Replacing antibody residues against a PTS EIIA domain

The target is a PTS EIIA type-4 domain-containing protein from Peptostreptococcaceae: MYGVIIAAHGGYSTGIYSGLKLVCGEIENLRVVDYLENQTYEQLDANLKKAYEECNAYEGVIFIADLLGGIPFSRCALNFGHIDNVRVLAGLNFSMLYSAAVIEPSGDMDKDIENILNIGKAGITVYKAN

The starting antibody Fv is: VH: QVQLKESGPGLVAPSQSLSITCTVSGFSLTKNEINWVRQPPEKGLEWLGMINPAGETSYNSALKSRLSITKDNSKSQVFLKMNSLQTDDTARYYCAMMQEFLPAPYWGQGTLVTVSA VL: NIMMTQSPSSLAVSAGEKVTMSCKSSQSLSLSSGKGHYLAWYQQKPGQSPKLLIYWASTRQSGVPDRFTGSGSGTDFTLTINSVQTEDLAVYYCHQVFDKSTFGGGTKLEIK

Predicted starting complex, target first:
């Protein structure tokens, strides 16, 4: 199992996990970090570090942020991007989050991440009426 | 329309303090980071520091002991203070707004500060 | 602090020529596995404020002509002007925004 940490603006992390719980129930390997109005970068960093420490028993940790290059993403990259068994993803959606939460580590974390990203992208489409 | 305008003293004596005000319009200081940058005559750009929406600051480590950045969100103003000025602090001082989605800064025109005996 | 080194410090070309300038950082500026990077390029014409040209290393800012191309990854970045015009006379700065913002020393472009 990978630890999964959602980091997103406002209540987005809490909200998407609420939806995931409806489908999957409680997910032991998942942590939620909200970047709230008036929160300093230092406060966000502290919350991210606490979530990371709670994931120390897993084979690796996947951070998933809402916005590429946004503050949640950038703080994850700055604090944890150098760690060998950590990956920082952006473009949070339901399909990506579900995949990350349930994937069994293959022994090749980069391949696992590629699969998670592909599932996330595959869930982004438009309904085509005939 | 996004605008930033720096207002400073023009001429300052050595060992004195510099105070510059950045007055902004067209955006909110509660949602946008403001950076201070200076440029000595015929030299490159030097980042001085920033203040973010929450009021948290970060400074150029070489200048940190002499710098203070504060803001007043209700007046749409950001303040730069620099102590113990020397002649090599002569520069054009800019404020710039950074956007989280894009590093698409809007720059003020800058204000020239001359440090001269 | 992340050190930013630009080269050359200056160059002169004729209008219509292709120009390439380099920016190197002391640390990787890569976002994740994509091409996105914490690197921007600025143009400063004589007597003017700096103007953003390129962000995330390769994305042109709105209103920037397509003759300006940013490329590179990790620690090595390039700004290319495909066919230089006389109005491109400026100093060009690279800028990292990953940690405590740092500018390169600049490349001065002159038109013969």
């Amino acid at each position: 199992m990978y630890g999964v940490i959602i980091a997103a603006h406002g209540g987005y992390s809490t909200g998407i996990y609420s939806g995931l719980k409806l489908v999957c129930g409680e997910i032991e390997n998942l942590r939620v970090v909200d970047y709230l109005e008036n929160q300093t970068y230092e406060q966000l960093d502290a919350n991210l570090k606490k979530a990371y420490e709670e994931c120390n028993a897993y084979e690796g940790v996947i951070f998933i942020a809402d916005l590429l290059g946004g503050i949640p993403f950038s703080r994850c990259a700055l604090n944890f991007g150098h760690i060998d068994n950590v990956r920082v993803l952006a473009g949070l959606n339901f399909s990506m989050l579900y995949s990350a939460a349930v994937i069994e580590p293959s022994g090749d974390m980069d391949k696992d991440i590629e699969n998670i990203l592909n599932i996330g992208k595959a869930g982004i489409t438009v309904y085509k009426a005939n | 329309q996004v605008q930033l305008k720096e207002s400073g003293p023009g001429l300052v004596a050595p060992s004195q303090s510099l105070s510059i005000t950045c007055t902004v319009s067209g955006f909110s200081l509660t949602k946008n980071e403001i950076n201070w940058v200076r440029q000595p005559p015929e030299k490159g750009l030097e980042w001085l520091g920033m203040i973010n929406p929450a009021g948290e600051t970060s400074y150029n480590s070489a200048l940190k002991s002499r710098l203070s950045i504060t803001k007043d969100n209700s007046k749409s103003q950001v303040f730069l203070k620099m102590n113990s000025l020397q002649t090599d602090d002569t520069a054009r001082y800019y404020c710039a707004m950074m956007q989280e989605f894009l590093p698409a800064p809007y720059w003020g025109q800058g204000t020239l500060v001359t440090v001269s005996a | 602090n992340i050190m930013m080194t630009q080269s050359p410090s200056s160059l002169a070309v004729s209008a219509g020529e292709k120009v390439t300038m380099s920016c190197k950082s002391s640390q990787s500026l890569s976002l994740s596995s994509g091409k996105g990077h914490y690197l921007a390029w600025y143009q400063q014409k004589p007597g003017q404020s700096p103007k953003l040209l390129i962000y995330w290393a390769s994305t042109r800012q709105s209103g920037v002509p397509d003759r300006f191309t940013g490329s590179g990854s990790g620690t090595d970045f390039t700004l290319t002007i495909n066919s230089v015009q006389t109005e491109d006379l400026a100093v060009y700065y690279c800028h990292q925004v990953f940690d405590k913002s740092t500018f390169g020393g600049g490349t001065k472009l002159e038109i013969k």

On the target, the site takes in the strand residue H9, a loop ending just before the helical Y41, and the L67–G70 loop, which leads into a largely hydrophobic helical stretch with I71, F73, A77 and L78. Antibody residues are marked VH or VL and numbered sequentially along each chain; unmarked residues belong to the target. Every structure and effect here is computed, with no binding measurements behind it. Each design is compared with the template, the best sequence so far.

The first design combines VH P103T and VL H37L, at positions with no stable target contact. The predicted effect is neutral, and the template stays. VL L37 reaches L68, G69 and F73 while VH T103 stays unengaged, so added contact alone need not improve a design.

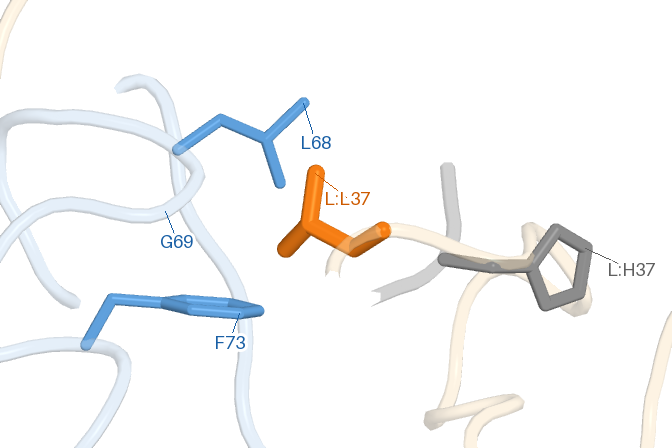
VL H37L beside target L68, G69 and F73, with the old side chain gray, the new one orange and target residues blue. The close-ups each come from a single predicted structure, whose polar contacts are dashed; some don't hold up in repeat predictions, and the text doesn't count them.

Next come VH E33D and VL F98Y. The glutamate hydrogen-bonds to Y41, and the phenylalanine rests against A77 and L78. The predicted effect is strongly negative, with no reliable placement of the antibody. Aspartate may be too short to reach Y41, or the added hydroxyl may suit the nonpolar patch poorly.

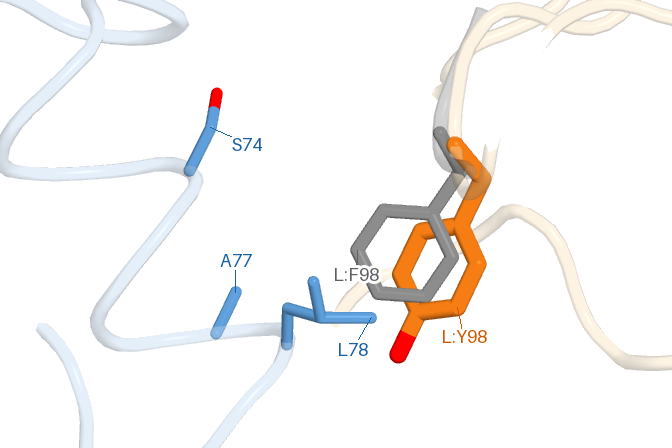
VL F98Y, overlaid on the earlier pose, near target S74, A77 and L78.

VH M50Q/E56L alters two neighbors of Y41. The methionine lies against it, while the glutamate touches T40 and Y41 and hydrogen-bonds to the backbone of Y41 and E42, despite sharing the charge of E42. The predicted effect is again strongly negative, and the binding mode is uncertain. Plausibly, a polar amide is a poor partner for the ring, and leucine cannot replace the hydrogen bonds.

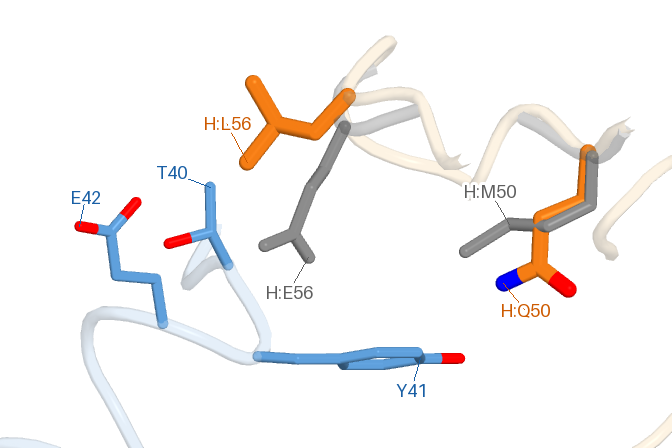
VH M50Q/E56L, superimposed on the earlier pose, with target T40, Y41 and E42.

VH N52E/P103T replaces an asparagine touching Y41 and the unengaged CDR-H3 proline. Here the predicted effect is positive, and both replacements enter the template. VH E52 keeps the Y41 contact and hydrogen-bonds to its backbone, while VH E56 gives up its backbone bonds and its contact with Y41. With VH T103 still off the target, the longer glutamate is the likelier cause, though it is not tested alone.

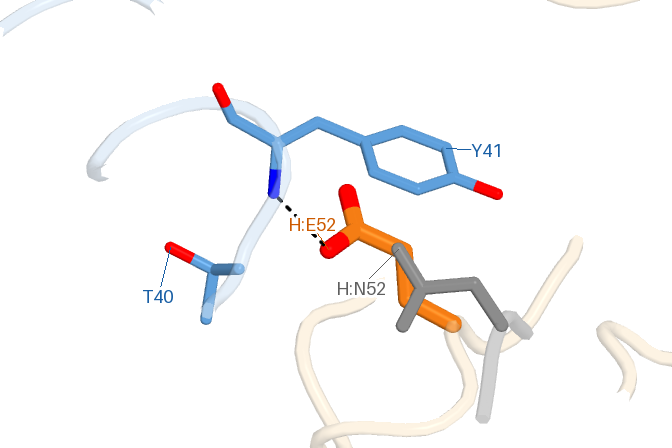
VH N52E next to target T40 and Y41.

VH E100D is paired with VL D99V. The glutamate hydrogen-bonds to H9 and the I71 backbone, and the aspartate leans on L78. The pair has a negative predicted effect. Both new residues only graze the target, although VL S33 picks up R87. Aspartate keeps the charge at VH 100 but probably lacks the reach.

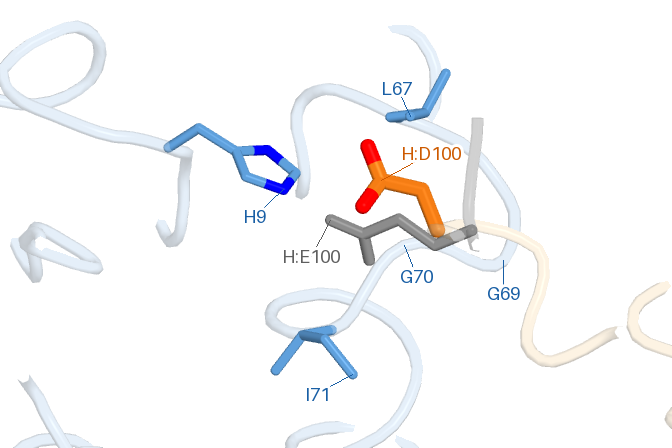
VH E100D among target H9, L67, G69, G70 and I71.

In VL L31F/Y38A, the original residues both touch F73, and the tyrosine also hydrogen-bonds to S74. The predicted effect is negative. VL F31 extends to A77 as well as F73, whereas VL A38 loses hold of the target. Either the lost tyrosine contacts or the bulkier residue at VL 31 could be responsible.

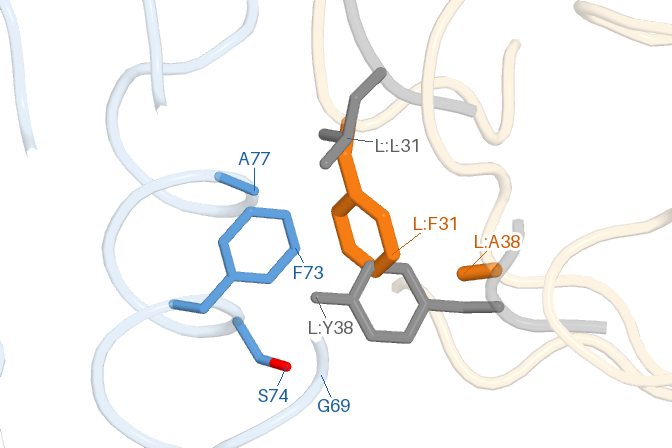
VL L31F/Y38A with target G69, F73, S74 and A77.

VL Y38V/F98L replaces the same tyrosine along with the phenylalanine on A77 and L78. This predicted effect is also negative. The valine makes no lasting contact, the leucine keeps only L78, and VL D99 slips off L78. Removing both rings may leave the helix too thinly covered.

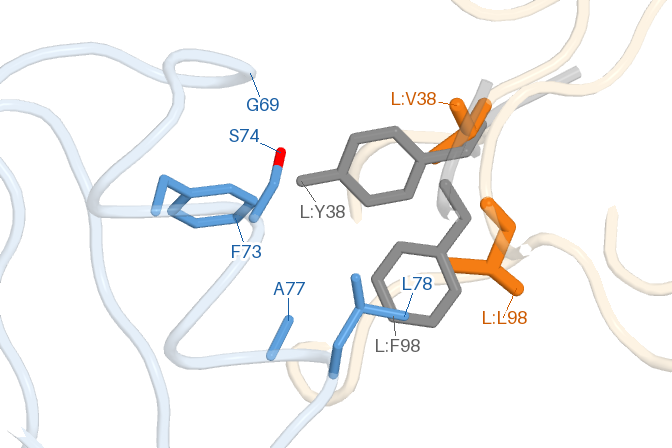
VL Y38V/F98L facing target G69, F73, S74, A77 and L78.

VH E52S and VL K100P replace the glutamate bonded to the Y41 backbone and a lysine with no stable contact. The predicted effect is strongly negative, and no dependable complex emerges. Serine is probably too short for that bond, and proline may also distort CDR-L3.

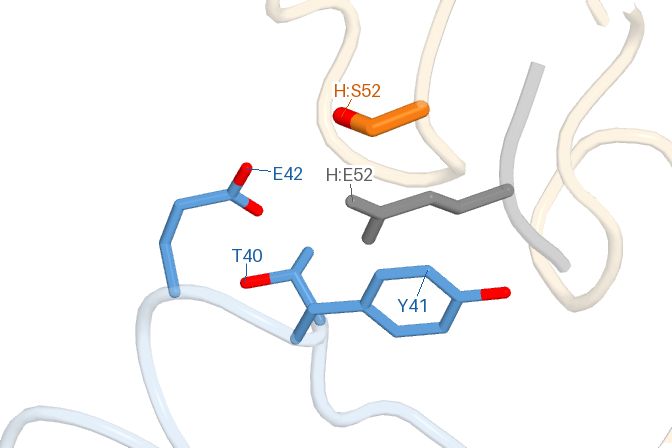
VH E52S near target T40, Y41 and E42.

VH F101T replaces a phenylalanine resting on L67, and comes with VL H37L at the unengaged histidine. The predicted effect is positive, so both are carried forward. VH T101 has no firm contact, while VL L37 settles against L68 and F73. Leucine suits that nonpolar surface, but its earlier appearance brought no gain, so any benefit seems to depend on the surrounding residues.

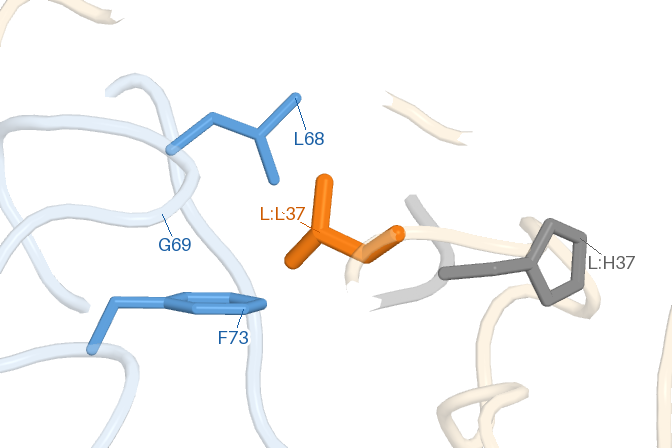
VL H37L alongside target L68, G69 and F73.

VH A54Q and VL D99W enlarge an alanine lying against N38, Q39 and T40 and the aspartate beside L78. Their predicted effect is strongly negative. Yet the glutamine trades Q39 for a hydrogen bond to the E37 backbone, the tryptophan keeps L78, and VH E56 no longer sits close to the charge of E42. These contacts do not explain the loss.

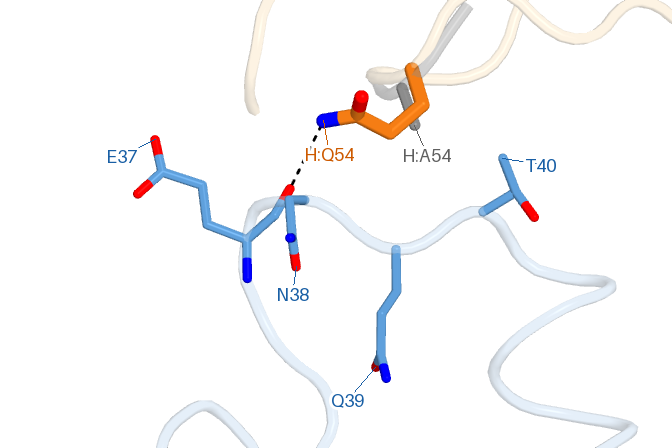
VH A54Q with target E37, N38, Q39 and T40.

The next design is VH E56H with VL L37M. The glutamate touches T40 near the like-charged E42, and the leucine meets L68 and F73. The predicted effect is negative. Histidine hydrogen-bonds to E42, but methionine retains only L68, so losing F73 may outweigh the relief of repulsion.

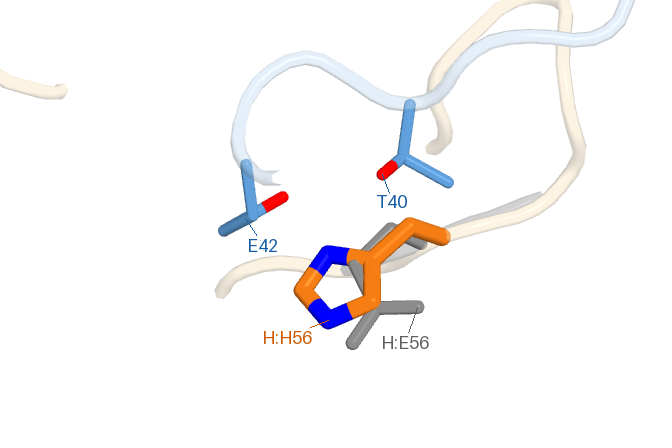
VH E56H beside target T40 and E42.

VH P105L and VL K100L change residues that have no stable target contact. The predicted effect is positive, and both join the template. Neither leucine engages the target, but VH T103 now meets G69, and VH E100 gains L67 while keeping only its hydrogen bond with H9. The benefit may be indirect, through the shape of the CDR3 loops.

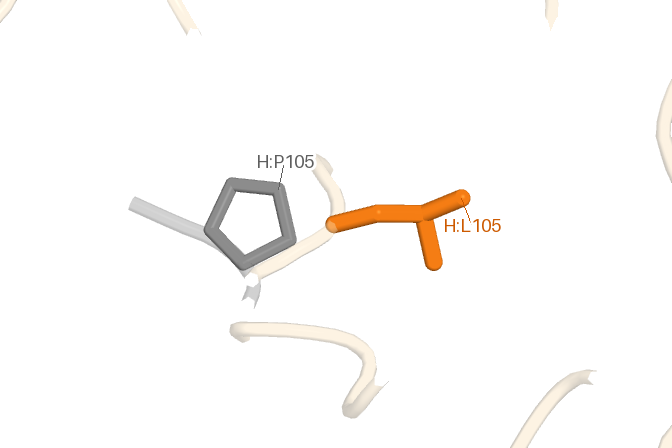
VH P105L, with no target residue close enough to draw.

VH E100G/T103K replaces the glutamate bonded to H9 and the I71 backbone, and the threonine against G69. A strongly negative effect is predicted, with no trustworthy pose. Glycine removes the bonding side chain, and a long, charged lysine may fit poorly against the loop.

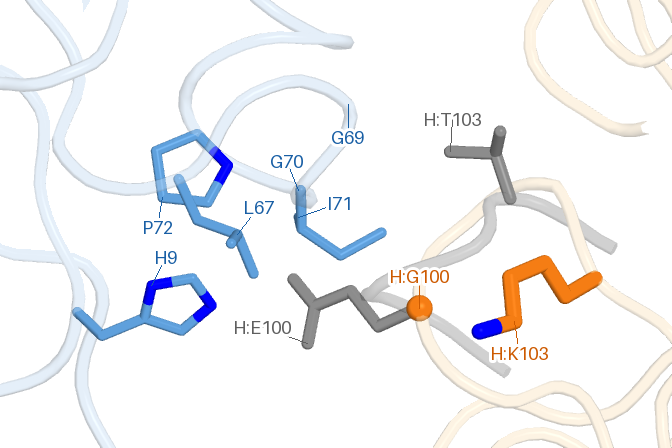
VH E100G/T103K, laid over the earlier pose, with target H9, L67, G69, G70, I71 and P72.

VH M50F and VL Y38G replace the methionine against Y41 and the tyrosine bonded to S74. The predicted effect is positive, making this the template. VH F50 stays against Y41, and VH E100 fits against H9 again. VH E56 is no longer close to E42, the glycine has no stable contact, and VL L37 loses contact with L68 and G69. Ring-to-ring contact with Y41 may supply the gain, though neither replacement is isolated. VL Y38 is evidently dispensable in this setting.

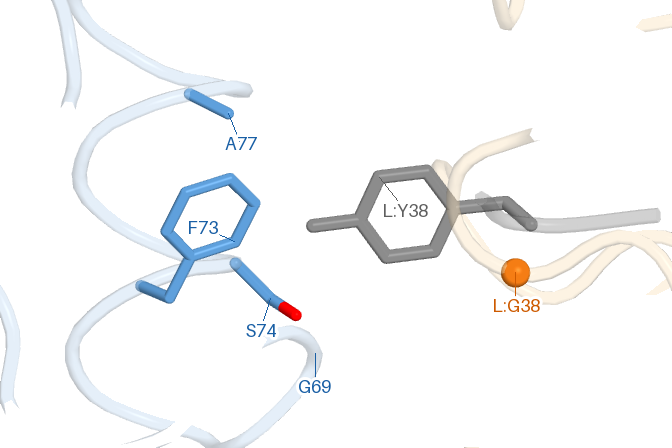
VL Y38G near target G69, F73, S74 and A77.

In VH K31R/T101I, the original residues only brush E37 and L67, respectively. The predicted effect is neutral, and the template is kept. Arginine makes no stable contact and isoleucine just skims L67 and L68, probably too lightly to matter.

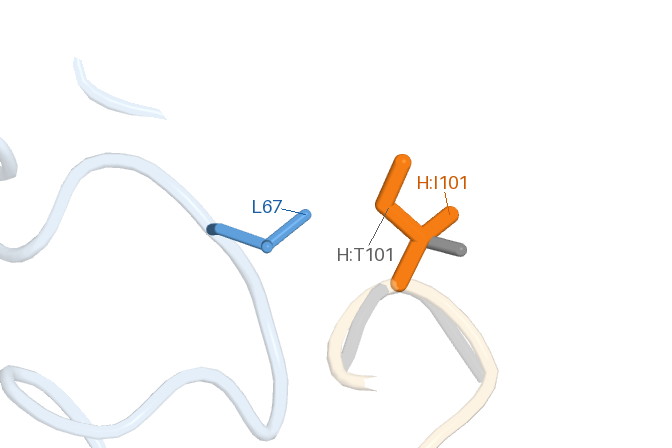
VH T101I beside target L67.

VH T103V comes with VL D99S. The threonine now hydrogen-bonds to the G69 backbone, and the aspartate touches L78. The predicted effect is negative. Valine still meets G69 but has no hydroxyl for the bond, and serine scarcely reaches L78; either loss could contribute.

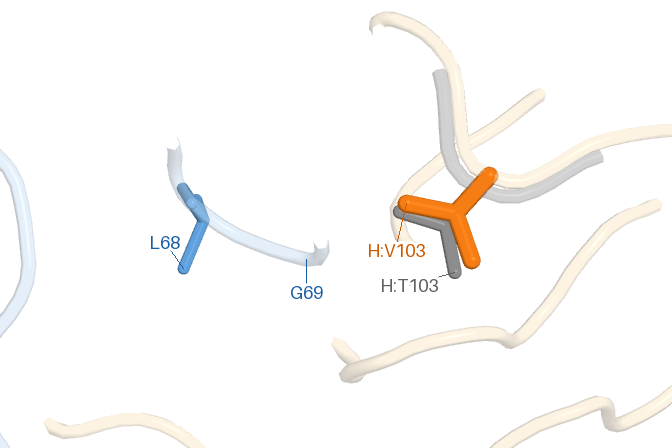
VH T103V next to target L68 and G69.

VH E52S/T103S shortens the residues bonded to the backbones of Y41 and G69. The predicted effect is strongly negative. Neither serine holds the target and the antibody shifts, with VH A54 leaving N38, VH E100 trading L67 for I71, and VH E56 nearing E42 again. A hydroxyl alone seems insufficient without the reach or shape to position it.

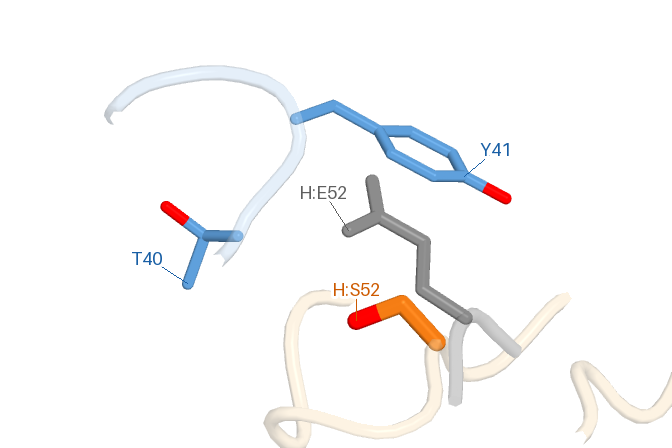
VH E52S with target T40 and Y41.

The best design carries VH M50F/N52E/F101T/P103T/P105L and VL H37L/Y38G/K100L. Its predicted gain over the start is large, and its modelled interface is confident: VH: QVQLKESGPGLVAPSQSLSITCTVSGFSLTKNEINWVRQPPEKGLEWLGFIEPAGETSYNSALKSRLSITKDNSKSQVFLKMNSLQTDDTARYYCAMMQETLTALYWGQGTLVTVSA VL: NIMMTQSPSSLAVSAGEKVTMSCKSSQSLSLSSGKGLGLAWYQQKPGQSPKLLIYWASTRQSGVPDRFTGSGSGTDFTLTINSVQTEDLAVYYCHQVFDLSTFGGGTKLEIK

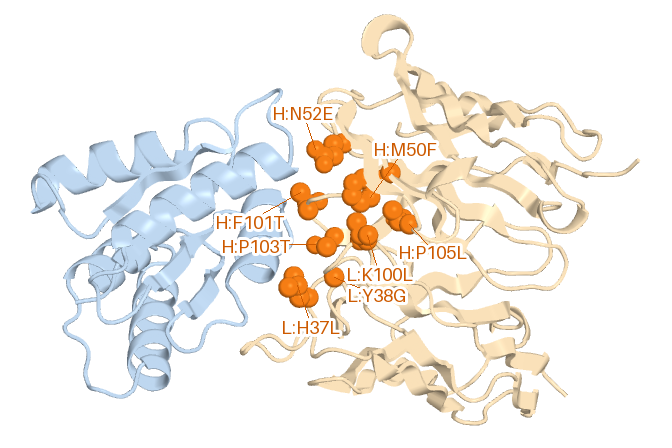
The final complex, with the target pale blue, the antibody pale orange and side chains that differ from the start as orange spheres.

The predictions favor surrounding Y41 with an aromatic residue at VH 50 and hydrogen-bonding glutamates at VH 33 and VH 52, with a small alanine at VH 54 against the adjoining loop. They also favor glutamate at VH 100, long enough to bridge H9 and the I71 backbone, and threonine at VH 103 for the G69 backbone. The hydrophobic surface of L68, F73, A77 and L78 is best met by VL L31, L37, W56 and F98, with VL D99 retained beside L78.

Because replacements come in pairs, these preferences are inferences. The predictions argue against shortening the glutamates at VH 33, 52 and 100, adding polarity at VH 50 or VL 98, and adding bulk at VH 54 or VL 99. A new hydrogen bond is not enough by itself to make a design better.